Shaping an antibody Fv against a SpoVG family protein

A surface rich in arginine and lysine is awkward to bind, because these long, flexible side chains are well solvated, and a partner that covers them must replace the water it displaces. The site considered here, on a SpoVG family protein from Clostridium tyrobutyricum, mixes such residues with acidic groups and scattered hydrophobic side chains across strands and loops. All structures and binding outcomes below are computed predictions, and none has been measured.

Target sequence: MEISNIRIVKRQPVGDRPSKLLAFASVIIDGGIAIHDIRIIRGDKELFLAFPIRVRKNGTRADIVHPINTETRNLLTKAIIDKFREETNEEIASSSGVTSE

Starting Fv: VH: EVQLVESGGDLVKPGGSLKLSCAASGFTISNYWMSWVRQTPDKRLEWVATIDDDGDNTYYPDSVKGRFTISRDNAKNTLYLQMSSLKSEDSAMYYCARPGEDLFAVLEYWGQGTLVTVSA VL: DIVMTQSPSSLTVTAGEKVTMSCTSSQSFDPFHGNGQLVTWYQQKPGQPPKVLIYWASQRESGVPDRFTGSGSGTDFTLTISSVQAEDLAVYYCQNTYQLPVTFGGGTKLELK

Predicted structure:
Amino acid sequence: MEISNIRIVKRQPVGDRPSKLLAFASVIIDGGIAIHDIRIIRGDKELFLAFPIRVRKNGTRADIVHPINTETRNLLTKAIIDKFREETNEEIASSSGVTSE
Amino acid sequence: EVQLVESGGDLVKPGGSLKLSCAASGFTISNYWMSWVRQTPDKRLEWVATIDDDGDNTYYPDSVKGRFTISRDNAKNTLYLQMSSLKSEDSAMYYCARPGEDLFAVLEYWGQGTLVTVSA
Amino acid sequence: DIVMTQSPSSLTVTAGEKVTMSCTSSQSFDPFHGNGQLVTWYQQKPGQPPKVLIYWASQRESGVPDRFTGSGSGTDFTLTISSVQAEDLAVYYCQNTYQLPVTFGGGTKLELK
């Protein structure tokens, strides 16, 4: 699986509290499928991804697109998070340790 | 800083009506889904209503559907809960709650609550 | 609806002890289904509203001490306090944050001797 055209849109902070949502990502899979609206989330000790969902009219959740195995999830996570770090030029672990306390 | 202040809790008779308000400050509610959650006297937490950021979609559990209406006034930065046909089991502390920006239904901010008592 | 079942309903312990409480969901949260384990733990101290302690089963909210650990997968989730402090006196709730209707467990009350 080839991941290309990773685009990061950084989110502006809202209010006084550090936001867990850092950015949105878009990618192209195998040169043929675009995925939009992947969220980059600040976790307790690391960054992770939240994949697009839709809330149905009855309140239940519908997944739009997501990895279905660990290998694929790790591949997408590494590619997107590496791109995010390159663009922000920041030490996420140091920032996460300060804000999570 | 984010603050949520509920008001409008009162003692009402069964079958009565009441409108709760939640004044938000430190953020703009038009950017967020908003919820009401109640805590009954036995300390159980029950979700009551959710409204999306522009007000197009509302969600209720069966226990209040048809009797309660969540609404928002984004210009006043205020959330509402209109309650009608009140029953004794509706007696609770009613909390206004906001989810995180990045998290579905995780209720990161809560007000102090407003007490509703339904008694004959 | 997803039913969240907590046990025990109460615990009485001495400060410094390790505490574990459980939350079981009626529906499995597959770690590869969408965004994974959407279970939240709340702490409610006397006279206060609930506050988020752990989100996504294992992620500590900002300002939550390291002694609090969330874990679990599928249907079985736990909250562990490695060394209970006096300020941890509270009721702890788990919540399905997977979908609407959101549902809460019945709570676990932590008391200190």
């Amino acid at each position: 699986m080839e991941i290309s055209n990773i685009r990061i849109v950084k989110r502006q902070p809202v209010g006084d509290r550090p936001s867990k949502l850092l950015a949105f990502a878009s990618v192209i899979i195998d040169g043929g499928i675009a995925i939009h609206d992947i969220r980059i989330i600040r976790g307790d000790k690391e960054l992770f991804l939240a994949f697009p969902i839709r809330v149905r009219k009855n309140g239940t959740r519908a997944d739009i697109v997501h990895p279905i195995n660990t290998e694929t999830r790790n591949l997408l996570t590494k590619a997107i998070i590496d791109k995010f770090r390159e663009e922000t030029n920041e030490e996420i672990a140091s920032s996460s340790g300060v804000t999570s306390e | 800083e984010v603050q949520l202040v509920e008001s409008g809790g009162d003692l009402v008779k069964p079958g009565g009506s009441l409108k709760l308000s939640c004044a938000a400050s430190g953020f703009t509610i038009s950017n967020y889904w908003m919820s009401w959650v109640r805590q009954t006297p036995d300390k159980r937490l029950e979700w009551v209503a959710t409204i999306d950021d522009d007000g197009d979609n509302t969600y209720y559990p069966d226990s209040v559907k048809g009797r309660f209406t969540i609404s928002r006034d984004n210009a006043k930065n205020t959330l509402y809960l209109q309650m009608s046909s009140l029953k004794s089991e509706d007696s609770a502390m009613y909390y206004c709650a906001r989810p995180g920006e990045d998290l579905f239904a995780v209720l990161e901010y809560w007000g102090q609550g407003t007490l509703v008592t339904v008694s004959a | 609806d997803i039913v969240m079942t907590q046990s025990p309903s109460s615990l009485t312990v001495t400060a410094g002890e390790k505490v574990t409480m459980s939350c079981t969901s009626s529906q499995s949260f597959d770690p590869f289904h969408g965004n994974g384990q959407l279970v939240t733990w709340y702490q409610q101290k006397p006279g206060q509203p609930p506050k988020v302690l752990i989100y996504w089963a294992s992620q500590r909210e900002s300002g939550v001490p390291d002694r609090f650990t969330g874990s679990g997968s599928g249907t079985d989730f736990t909250l562990t306090i490695s060394s209970v402090q006096a300020e941890d006196l509270a009721v702890y709730y788990c919540q399905n944050t997977y979908q609407l209707p959101v549902t809460f467990g019945g709570g676990t009350k932590l008391e200190l001797k």

Numbering is sequential along each chain and follows no antibody scheme. Binder residues carry the label VH or VL, and unlabelled residues belong to the target. Each mutant is made from the incumbent, the best design so far, and is compared with it.

1. VL L38I and VL Y98F alter two neighbours of target R61: the tyrosine rests against it, while the leucine only grazes it. For this mutant, the predicted strength of binding shrinks sharply, and the starting design stays. No reliable pose emerges, so contacts cannot show whether the lost hydroxyl or the relocated branch is responsible.

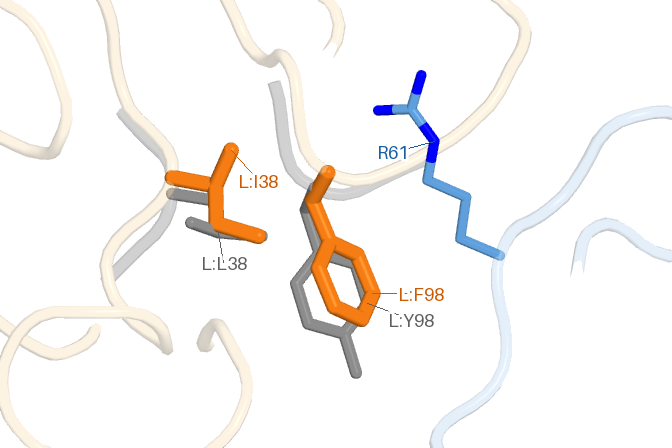
VL Y98F and VL L38I beside target R61, with old side chains in gray, new ones in orange and target residues in blue. These views use one predicted model apiece and draw its polar contacts as dashes; the text follows the consensus of the predictions, so the two can differ.

2. VL G34S changes a CDR-L1 glycine lying loosely near R61, D63, H66 and R73, while VL Q59N shortens a CDR-L2 glutamine that meets F48 and hydrogen-bonds to the D44 backbone. The mutant is a keeper, predicted to bind better, and becomes the incumbent. The serine lies against F51 and its backbone bonds to R73; the asparagine keeps the D44 bond and settles against G43 and D44. A closer fit at either loop could explain the gain.

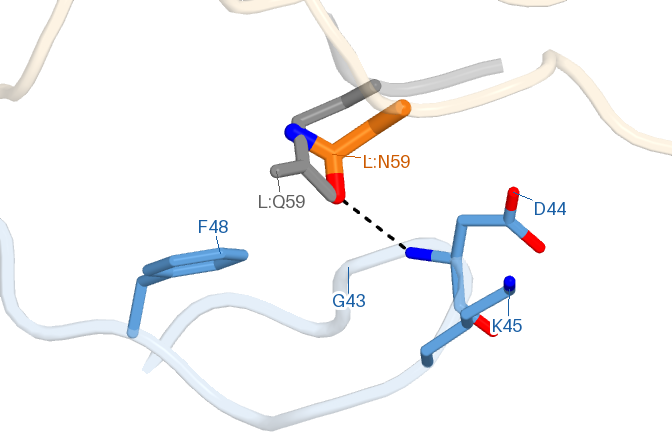
VL Q59N with target G43, D44, K45 and F48.

3. VL S34T adds a methyl group to the serine contacting F51 and R73, and VL Y55P replaces a framework tyrosine that leans on K20 and bonds to the R42 backbone. This binder is predicted to be a far weaker hit than the incumbent and is discarded. It cannot be placed with confidence. Proline cannot reproduce the tyrosine's contacts and may distort the approach to CDR-L2, although the threonine may also contribute.

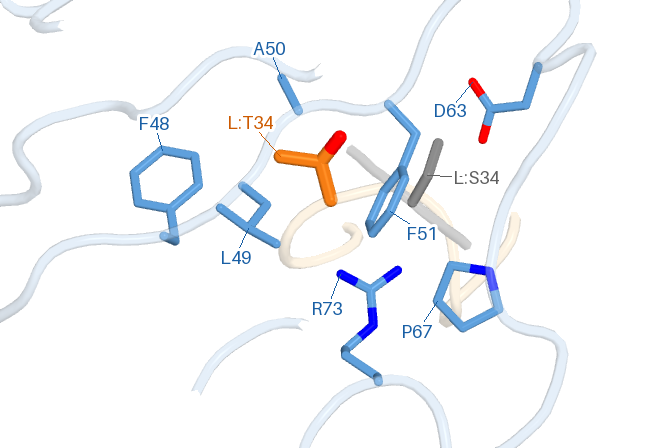
VL S34T among target residues including F51, P67 and R73.

4. VL L38P replaces the CDR-L1 leucine that just brushes R61. With this change, the modelled binder holds the target more firmly, and the proline is carried forward. It makes no lasting target contact, and VL N35 leaves A50, so the contacts do not explain the gain. Proline may act indirectly, by restricting the shapes the loop can take.

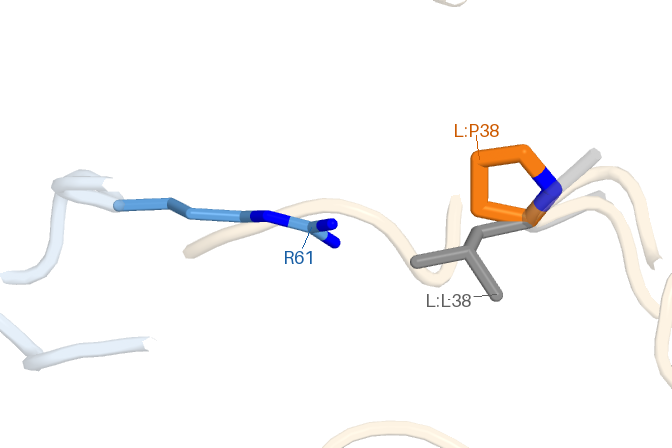
VL L38P and target R61.

5. VL G36N, VL S62V and VL Y98D change a glycine at the edge of F48, a serine with no stable contact and the tyrosine against R61. Predicted binding strength falls steeply, and none is kept. The aspartate forms a salt bridge with R61, the asparagine skims F48, L49 and A50, and the valine stays clear. VH L103 gains K20, but VL contacts with T70, A50 and G43 disappear. An exposed ion pair may be poor compensation for the ring and the packing lost elsewhere.

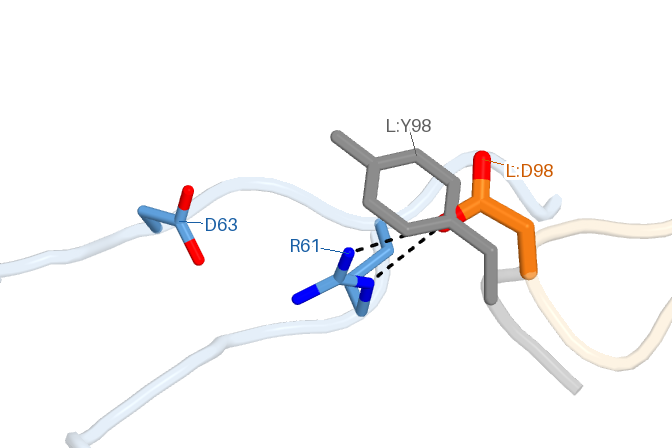
VL Y98D with target R61 and D63.

6. VL Y55F removes the hydroxyl from the tyrosine that contacts K20 and G43 and bonds to the R42 backbone, and VL L100V shortens a leucine joined to G59 by packing and a main-chain hydrogen bond. The mutant is dropped, with far worse predicted binding. Phenylalanine retains only K20, valine scarcely reaches G59 and T60, and VH E101 and VL Q99 lose interactions with S19 and R61, respectively. Losing two bonds to the target backbone is a likely cause, though their shares cannot be separated.

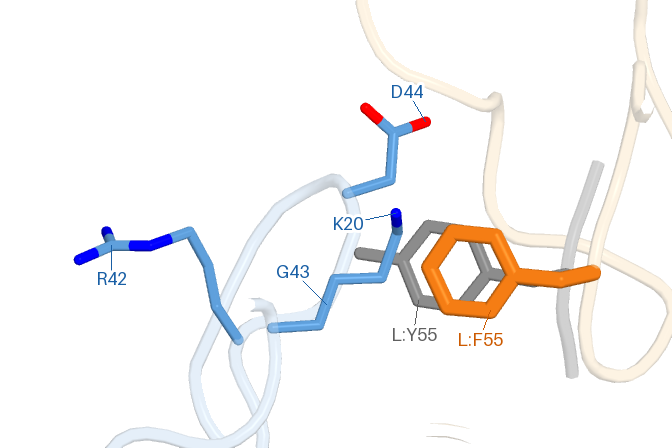
VL Y55F with target K20, R42, G43 and D44.

7. VL F32S removes a ring lying across I68, N69 and T70, and VL N59D charges the residue that sits against G43 and bonds to the D44 backbone. The computed result is a much weaker hit than the incumbent, which stands. No dependable pose is found. Aspartate lacks the amide's hydrogen-bond donor and may be repelled by D44, while the serine's part is uncertain.

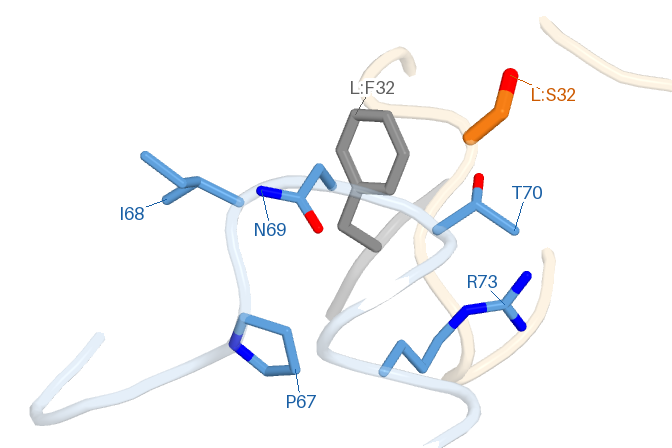
VL F32S with target P67, I68, N69, T70 and R73.

8. VH Y59D replaces a CDR-H2 tyrosine spread over V55, K57, N58 and G59. With aspartate, the binder is expected to hold the target far less firmly, and the change is rejected. The complex has no well-defined arrangement. This stretch probably needs the ring's broad surface, which a small carboxylate cannot supply even with a lysine nearby.

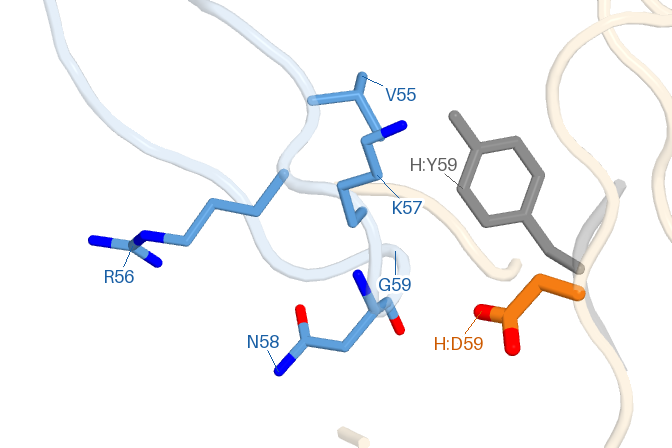
VH Y59D beside the target segment from V55 to G59.

9. VH F104A cuts back a CDR-H3 phenylalanine resting on V55. Predicted binding strength shrinks greatly, so the incumbent remains. There is no trustworthy pose to inspect, but a methyl group probably leaves too little hydrophobic bulk to cover V55 or support the loop.

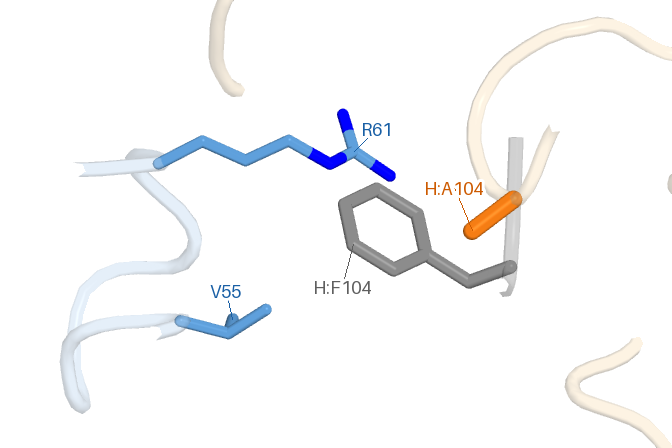
VH F104A with target V55 and R61.

10. VH D102G, VH F104I and VH A105F remodel CDR-H3, where the aspartate grazes L21 and I41, the phenylalanine covers V55 and the alanine has no stable partner. This mutant is predicted to bind better, and all three changes are kept. The glycine backbone bonds to R39, VH L103 comes against I41, and both new hydrophobic side chains lightly touch V55. Glycine may let the loop settle while its neighbours preserve nonpolar bulk, but no single change can take the credit.

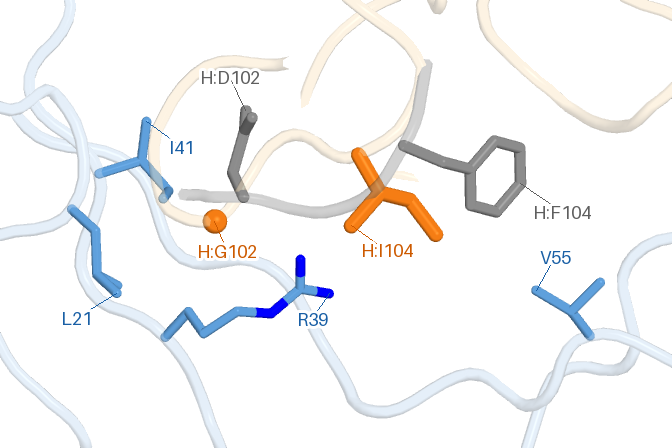
VH D102G and VH F104I with target L21, R39, I41 and V55.

11. VH E101M replaces a glutamate that pairs with R11 and contacts S19 and L21, and VL F32Q replaces the ring on I68, N69 and T70. The binder is a comparable hit in the prediction, so the incumbent is retained. Methionine rests on L21, and glutamine makes a main-chain bond with N69. VL N35 gains bonds to F51, R61 and D63, while VL contacts with H66 and A50 lapse. The new polar interactions may offset the lost salt bridge and packing.

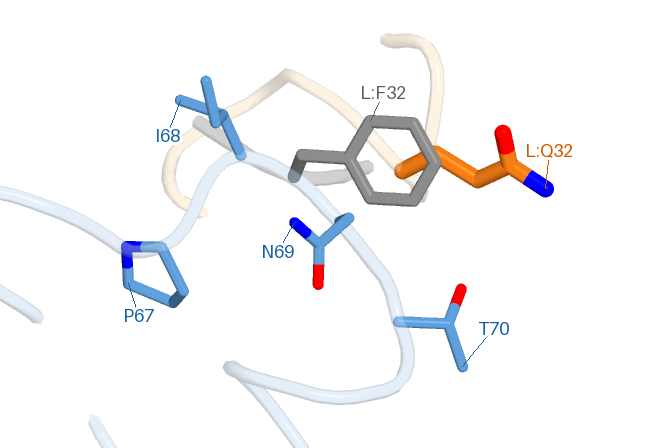
VL F32Q with target P67, I68, N69 and T70.

12. VL F32N alone exchanges the same ring on I68, N69 and T70 for a short amide. The modelled binder holds the target about as firmly, and the change is not adopted. The asparagine backbone bonds to R73, VL H33 bonds to R61, and VL S34 meets F51 and P67, whereas VL P31 releases R73 and VH L103 leaves I41. CDR-L1 seems able to trade the ring's packing for other contacts.

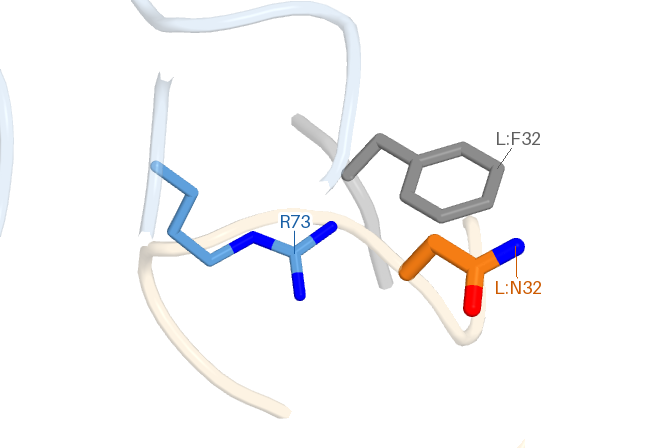
VL F32N and target R73.

13. VH E108Y, VL H33Q and VL N59H change the glutamate paired with K20, the histidine against H66 and the asparagine on G43, D44 and F48. Computed binding strength drops markedly, and the mutant is set aside. Both new VL residues preserve the old contacts, and the glutamine adds bonds to R61 and D63. The tyrosine, however, hardly reaches K20, and VH L103 loses I41. The broken salt bridge is the most plausible cause, though it is not isolated.

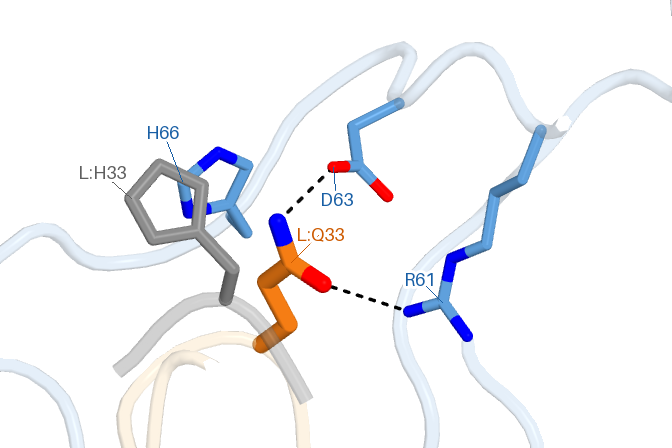
VL H33Q with target R61, D63 and H66.

14. VL Q37N shortens a CDR-L1 glutamine that has no persistent target contact. The prediction is no gain and no loss, so glutamine stays. The asparagine is equally uninvolved; elsewhere VL Y55 gains F48 and VL P31 loses its bond to R73. A conservative change off the contact surface apparently matters little here.

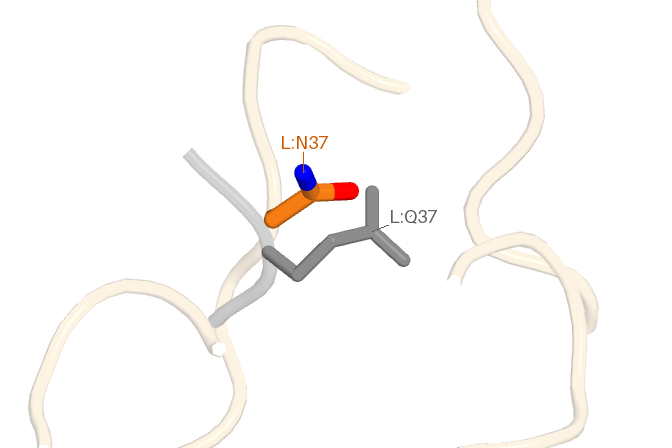
VL Q37N, with no target residue close enough to be drawn.

15. VH G100A adds a methyl group at a CDR-H3 position without stable contacts, and VL S34G restores the original glycine where serine now only brushes R73. This binder is predicted to be a stronger hit and replaces the incumbent. Alanine presses against K20, and glycine lies loosely by F51, P67, N69 and R73. VL N35 engages D63 and H66 and VL Y55 reaches F48, although CDR-L1 gives up interactions with N69, T70 and R73. Extra packing on the lysine, a freer CDR-L1, or both may account for the gain.

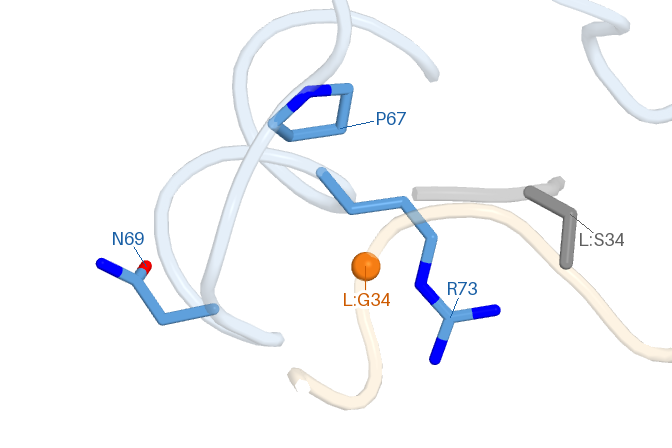
VL S34G with target P67, N69 and R73.

16. VH G102Q, VL N35D and VL N59R alter the glycine bonded to R39, the asparagine engaging D63 and H66, and the asparagine on G43 and D44. With these changes, the binder is predicted to hold the target much less firmly, and none is retained. The pose shifts: aspartate pairs with R39 and R61, arginine pairs with E46, and glutamine keeps the R39 bond while touching L21. Meanwhile VL Y55 and VL R60 lose their hydrogen bonds to R42 and D44, and VH L103 leaves I41. The new salt bridges seem to come at the expense of the existing fit.

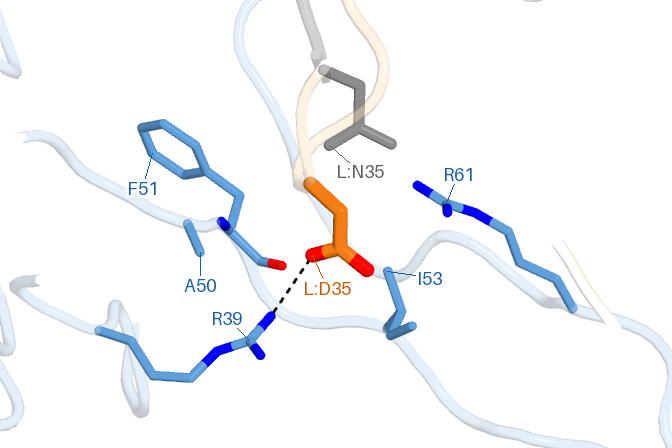
VL N35D with target R39, A50, F51, I53 and R61.

17. VL N59L replaces the amide that contacts G43 and bonds to the D44 backbone, and VL S62D charges a serine with no steady partner. The mutant is predicted to bind worse and is dropped. Leucine rests on F48 instead, aspartate forms a salt bridge with R42, VL Y55 leaves F48, and VL N35 trades D63 and H66 for A50 and F51. The lost bond to D44 may outweigh the added ion pair.

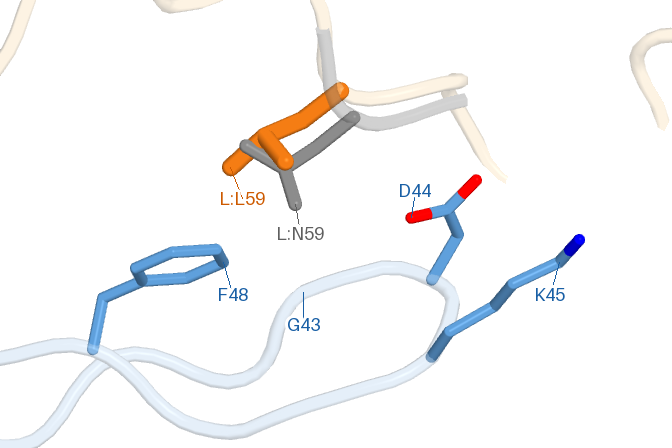
VL N59L with target G43, D44, K45 and F48.

The best design overall is mutant 15, which has a confidently modelled interface and is predicted to bind far better than the start. It carries VH G100A, VH D102G, VH F104I, VH A105F, VL L38P and VL Q59N, with VL position 34 returned to glycine.

Final Fv: VH: EVQLVESGGDLVKPGGSLKLSCAASGFTISNYWMSWVRQTPDKRLEWVATIDDDGDNTYYPDSVKGRFTISRDNAKNTLYLQMSSLKSEDSAMYYCARPAEGLIFVLEYWGQGTLVTVSA VL: DIVMTQSPSSLTVTAGEKVTMSCTSSQSFDPFHGNGQPVTWYQQKPGQPPKVLIYWASNRESGVPDRFTGSGSGTDFTLTISSVQAEDLAVYYCQNTYQLPVTFGGGTKLELK

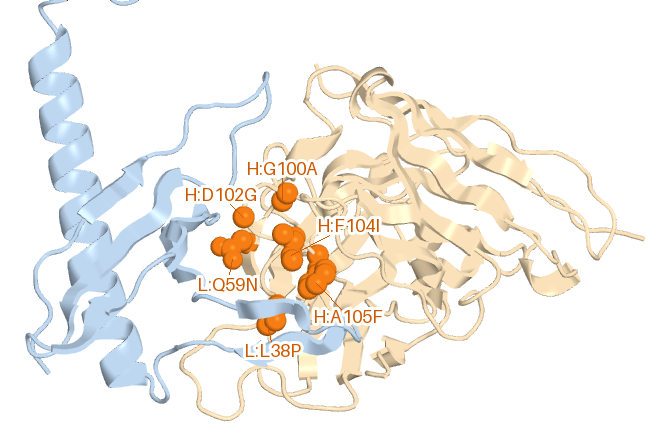
The final complex, with the target in pale blue, the binder in pale orange and side chains that differ from the start as orange spheres.

The predictions favor a binder that surrounds target K20 and hydrogen-bonds to exposed target backbone. VH E108 and VL E61 supply carboxylates for the lysine, while VH A100 and VL Y55 pack against it. The backbone bonds run from VL Y55 to R42, from VL N59 to D44 and from the main chain of VL L100 to G59. Tyrosine at VL 55 and a short neutral amide at VL 59 are the preferred choices, although both positions are only ever changed alongside others.

Around target V55, the predictions favor an aromatic ring at VH 59, next to the contact made by VH W33, and hydrophobic bulk across VH 104 and VH 105. Glycine at VH 102 accompanies a loop that reaches R39 and sets VH L103 on I41. Proline is favored at VL 38 despite making no steady contact, while VL 32 accepts an amide in place of its ring.

The changes to avoid are those that strip bulk from the V55 patch, weaken the pairing with K20 or sacrifice bonds to the target backbone. Basic as the site is, added charge is no shortcut: every mutant that gains a salt bridge also gives up established contacts and is predicted to bind less well.